# A nanobody against a phage associated protein from Neisseriaceae

The nanobody covers a patch of this phage associated protein where short strands and loops, rich in hydrophobic and aromatic residues, lie beside an acidic helix. Each complex described here is a model, so every binding outcome is a prediction rather than a measurement.

Target: MSGLIRVYVVQSLNSGDFLCPYEGDVGFTPYLYRAGFFYNYEEAVETALEEIGQNFHVFGFWADQDKQVN

Starting nanobody: QVQLVESGGGLVQAGGSLRLSCAASGFIFSDTAMGWYRQAPGKEREFVAAIEWSGGSTYYADSVKGRFTISRDNAKNTVYLQMNSLKPEDTAVYYCAVTSLFRIGSTKSALYWGQGTQVTVSS

A model of the two together, with the target as the first chain:
């Protein structure tokens, strides 16, 4: 089913880097297009607190939920 | 909407094998994982195994490494859990899930859950 869903990206305000998936856990990237999506605001905040501390921002926006193909 | 259809649970003797299947219908984001969790009576749901939708990386709880194997069939949007050398401690309801790639073993990252299938391992 095509449509838009709400997603979240986390940026560290200490470094400017974004959280991204890394080997089943959390990494950092300077590039927004490589930032990972959280699909749950609470997960985004909890992860940010654990990985960054207090100095972060969570960006919410709409993304296409269509399946990515190979 | 995404639905998860589980199959393959049942009763098996210790040392035996079962293969669980989980077929996903609907659209799946390429930046997710599919996996298995389990919940024994009186315990919290715990991670068993996961495989990334893209890239094929696999993850296992320590308690099942070497005994369980997760695999996938992209053409069928299906994930399999081959369970070998089963122990009574493996008795649980097994749940299929689709999760974000963050904290793959976390239940909080789950986007969709299956209904669960009972696996019972007798001595």

Numbering is sequential along each chain, and residues are the nanobody's unless assigned to the target. Each mutant is compared with the reference, the best design so far.

## CDR1 and the flanks of the site

The first mutant combines Asp31 to Asn in CDR1 with Ile104 to Leu in CDR3, and is predicted to destabilize the complex. In the reference, Asp31 hydrogen-bonds to target Tyr39, and Ile104 pairs backbone to backbone with target Gly24. The mutant cannot be placed reliably, and neither change can be blamed alone.

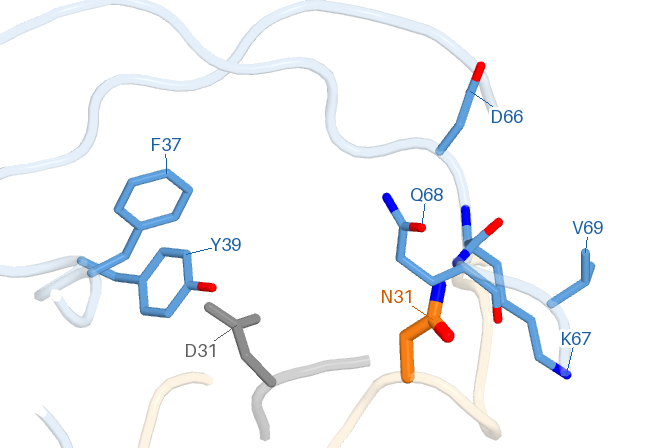
Asp31 to Asn, overlaid on the reference pose near target Phe37 and Tyr39, with the old side chain gray, the new one orange and the target blue. Only one of the repeated predictions is pictured each time, with dashes for its possible hydrogen bonds; the text counts only contacts that most of the models share.

Ser30 to Ile is predicted to be neutral. The serine has no consistent partner, whereas isoleucine reaches target Phe37, Lys67 and Gln68 and bonds through its backbone to target Tyr39. The extra contact brings no clear gain, so serine stays.

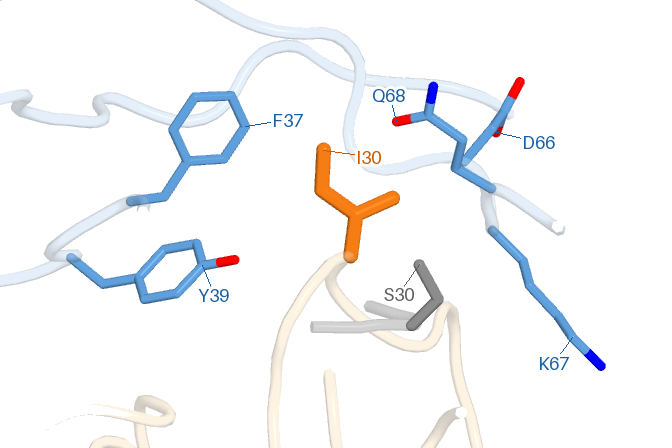
Ser30 to Ile, with target Phe37, Tyr39, Lys67 and Gln68.

Phe29 to Leu with Ser109 to Tyr is predicted to stabilize the complex, and becomes the reference. Leu29 keeps the phenylalanine's contact with target Tyr39 but loses target Ile5 and Gln65. In CDR3, where serine only grazed target Glu43, Tyr109 lies along target Asn40, Glu42 and Glu43 and hydrogen-bonds to target Glu46. The tyrosine is the likelier contributor, though this pair cannot establish that.

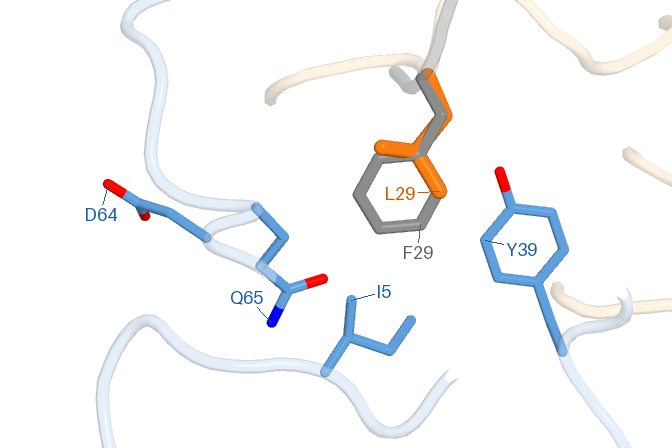
Phe29 to Leu, with target Ile5, Tyr39 and Gln65.

On this background, Ser30 to Ile is expected to give a stronger binder, and is carried forward. The previously idle position now rests against target Lys67, Gln68 and Val69. Leu29 picks up target Ile5, while Asp31 loses a hydrogen bond to target Tyr39. The value of isoleucine seems to depend on context, perhaps on the smaller neighbor at 29.

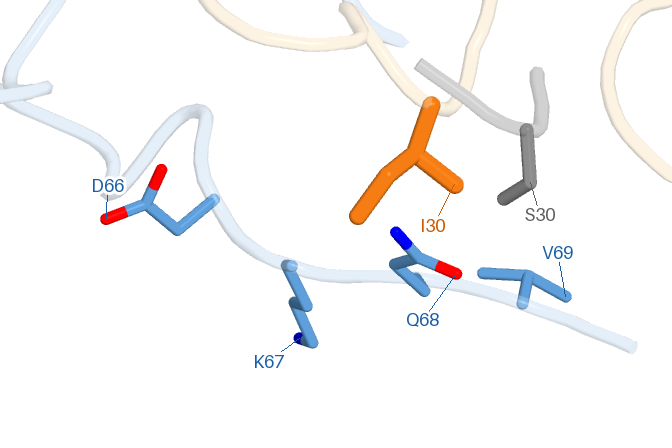
Ser30 to Ile, with target Lys67, Gln68 and Val69.

Ile104 to Val with Tyr109 to Asn is predicted to be deleterious. Valine preserves the contacts with target Gly24, but asparagine only brushes target Glu43 and lacks the tyrosine's bond to target Glu46. Ser100 also loses its bond to target Glu43. The shortened side chain at 109 is the more plausible cause.

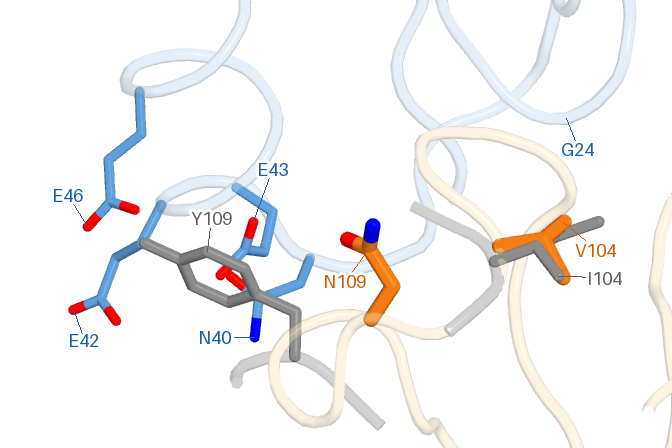
Tyr109 to Asn and Ile104 to Val, with target Gly24, Glu43 and Glu46.

Asp31 to Glu is predicted to be tolerated, but is not kept. Both residues bond to target Tyr39 through their own backbone, which probably makes side-chain length unimportant.

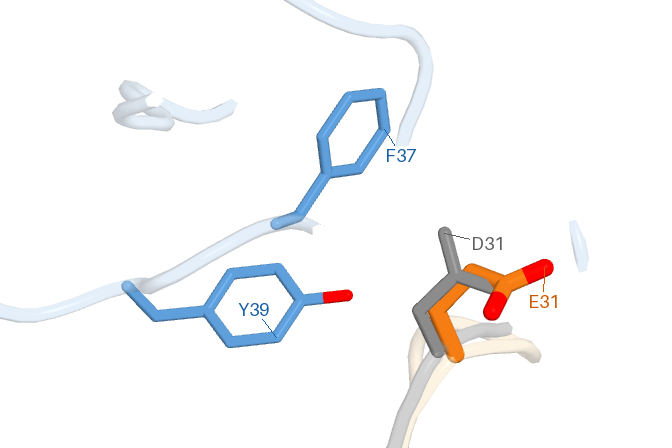
Asp31 to Glu, with target Phe37 and Tyr39.

## CDR3, the hydrophobic pocket and the acidic helix

Phe102 to Lys is predicted to be severely damaging. The phenylalanine sits in a pocket formed by target Leu19, Cys20, Pro21, Val26, Gly36, Phe37 and Phe38. With lysine, no dependable binding mode emerges, presumably because burying a charge there is too costly.

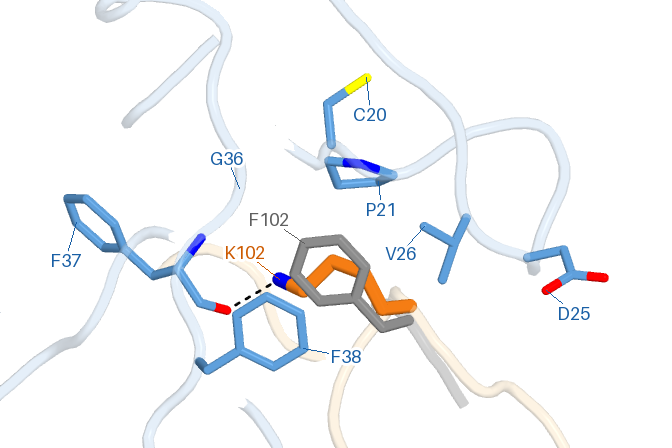
Phe102 to Lys, with target Pro21, Val26, Phe37 and Phe38.

Ser54 to Arg in CDR2, together with Tyr109 to Trp, is predicted to be neutral, and the reference stands. Arginine gives up the serine's contact with target Val69. Tryptophan covers the same target surface as tyrosine without bonding to target Glu46, suggesting that a large ring may matter more than the hydroxyl.

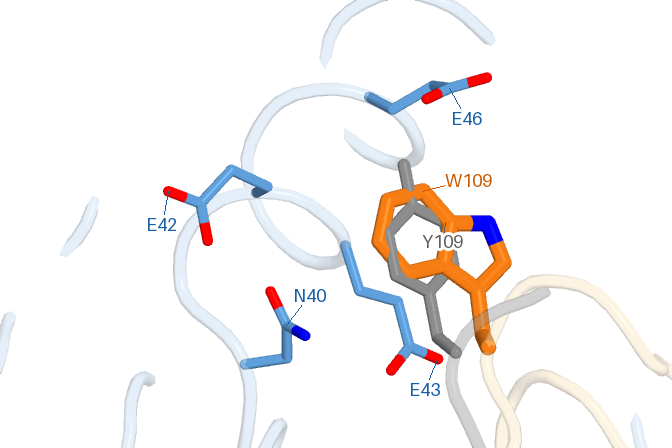
Tyr109 to Trp, with target Asn40, Glu42, Glu43 and Glu46.

The mutant carrying Phe102 to His and Tyr112 to His is expected to be a weaker binder. His102 keeps most of the pocket contacts, missing target Leu19, while neither residue at 112 engages the target consistently. A polar ring in a hydrophobic pocket is the likely problem, although an indirect effect from 112 remains possible.

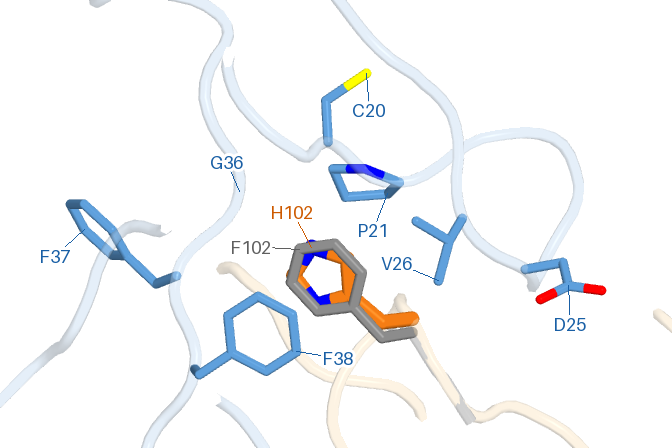
Phe102 to His, with target Pro21, Val26, Phe37 and Phe38.

Ile104 to Arg is predicted to destabilize the complex. Arginine still touches and hydrogen-bonds to target Gly24, but the backbone-to-backbone pairing is gone, as is a salt bridge between Arg103 and target Glu43. Isoleucine may hold the loop in a better conformation.

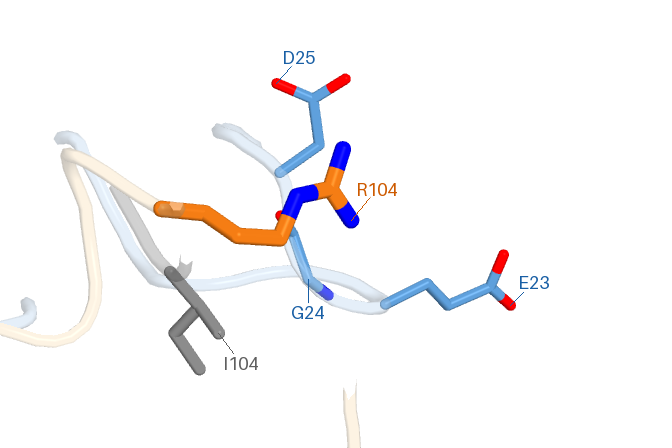
Ile104 to Arg, with target Glu23, Gly24 and Asp25.

Lys108 to Arg is predicted to be deleterious. Both side chains form a salt bridge with target Glu46, so the contacts do not explain the loss.

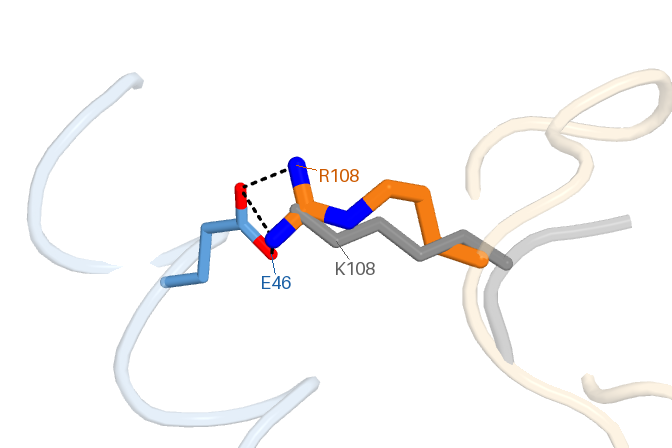
Lys108 to Arg, with target Glu46.

Arg103 to His is predicted to be advantageous, and enters the reference. Arginine forms salt bridges with target Glu43 and Glu50 and a hydrogen bond with target Thr47. Histidine lies against target Glu43 and Thr47, hydrogen-bonding to the glutamate, while Tyr59 and Tyr109 lose some contacts. The gain is not obvious from these interactions, but a compact ring may fit the helix better than a long, flexible chain.

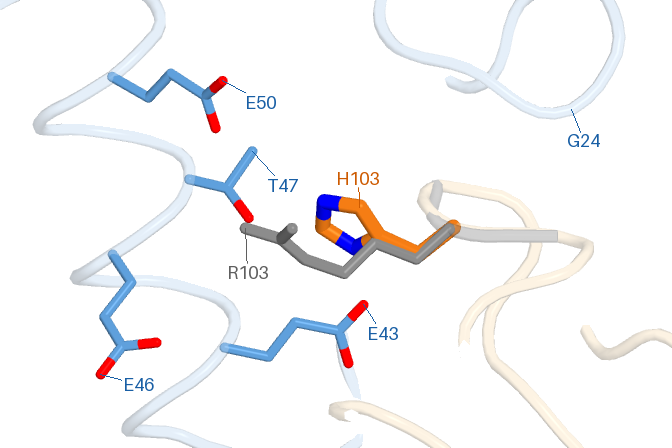
Arg103 to His, with target Glu43, Thr47 and Glu50.

With Lys108 to Phe, the nanobody is expected to be a much weaker binder. Phenylalanine cannot replace the salt bridge to target Glu46, and the mutant's position on the target becomes uncertain. That charge pair probably helps anchor CDR3, though the arginine result suggests that charge alone is insufficient.

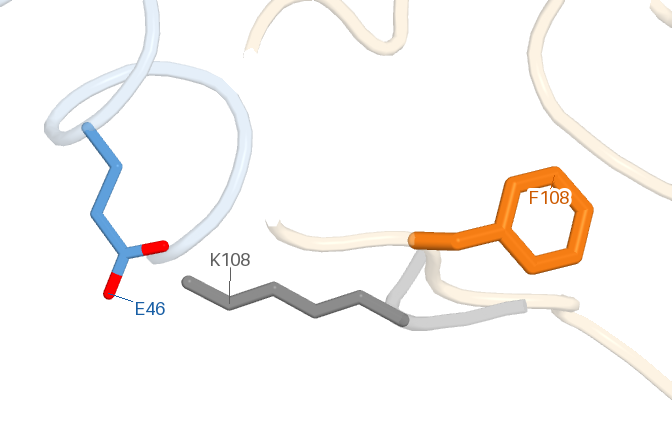
Lys108 to Phe, overlaid on the reference pose beside target Glu46.

Reverting Tyr109 to Ser is predicted to destabilize the complex greatly. Serine hardly reaches target Glu43 and loses the bond to target Glu46, while Ser100 and His103 also lose interactions with target Glu43. This single change isolates the tyrosine's contribution, and suggests that it steadies its neighbors against the helix.

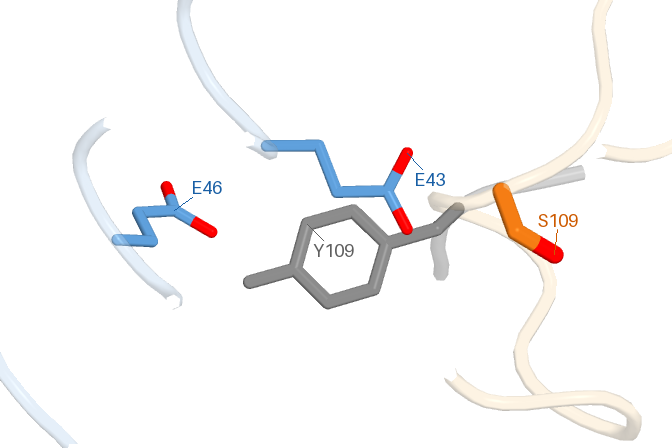
Tyr109 to Ser, with target Glu43 and Glu46.

Phe102 to Met is predicted to be tolerated, though phenylalanine is retained. Methionine occupies most of the pocket, without touching target Leu19 or Val26. Taken with lysine and histidine, this suggests that nonpolar bulk matters more here than aromaticity.

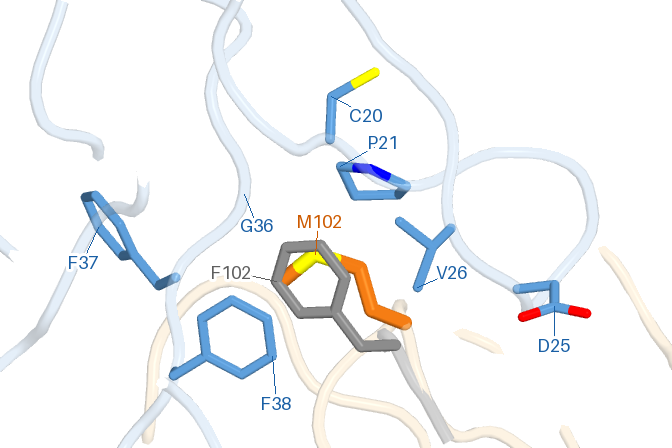
Phe102 to Met, with target Cys20, Pro21, Phe37 and Phe38.

## CDR1 along the target's loops

Ile28 to Tyr is predicted to be damaging. The position trades contact with target Val69 for target Lys67 and Gln68. Asp31 loses its backbone bond to target Tyr39 and finds other partners, while Phe102 loses target Phe37. The larger ring may push CDR1 out of register.

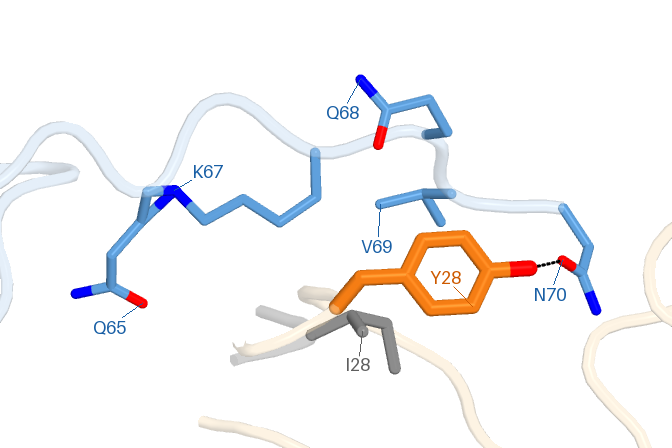
Ile28 to Tyr, with target Lys67, Gln68 and Val69.

Asp31 to Tyr is predicted to be neutral, so aspartate stays. Tyrosine keeps the contact and backbone bond with target Tyr39 and adds target Phe37. As with glutamate, the side chain seems to matter little while that bond survives.

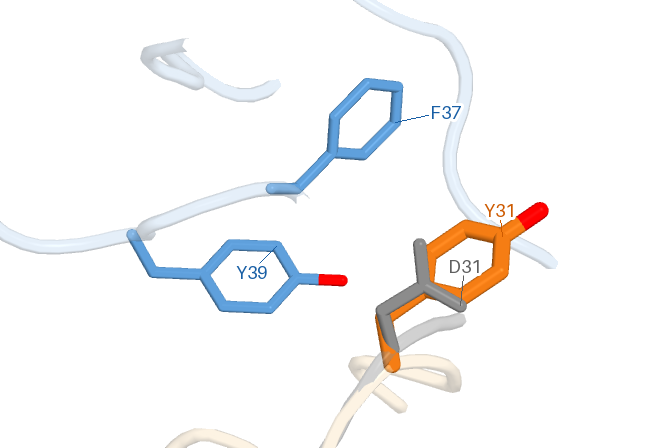
Asp31 to Tyr, with target Phe37 and Tyr39.

## The whole interface

The best design carries Phe29 to Leu, Ser30 to Ile, Arg103 to His and Ser109 to Tyr. It is expected to be a much stronger binder than the starting nanobody, although its modeled interface is only moderately certain.

Final nanobody: QVQLVESGGGLVQAGGSLRLSCAASGFILIDTAMGWYRQAPGKEREFVAAIEWSGGSTYYADSVKGRFTISRDNAKNTVYLQMNSLKPEDTAVYYCAVTSLFHIGSTKYALYWGQGTQVTVSS

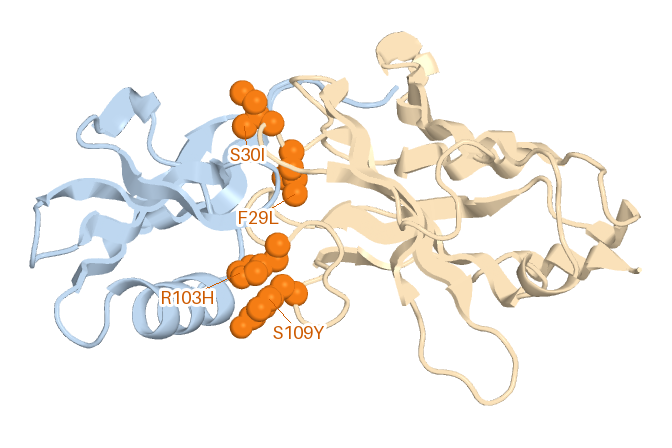
The final complex, with the target pale blue, the nanobody pale orange and the changed side chains as orange spheres.

The predictions favor a binder anchored by CDR3. Position 102 needs a bulky nonpolar residue, phenylalanine or methionine, in the pocket between target Pro21 and Phe38. Along the acidic helix, they favor histidine at 103, lysine at 108 to pair with target Glu46, and a large aromatic at 109, with tyrosine best supported. Isoleucine suits 104, where the backbone pairs with target Gly24. In CDR1, they favor aliphatic residues at 28 to 30, while 31 accepts varied side chains as its backbone bonds to target Tyr39.

The models argue against charged or polar residues in the pocket, small ones at 109, tyrosine at 28 and phenylalanine at 108. Despite the target's acidity, arginine is also disfavored at 103, 104 and 108.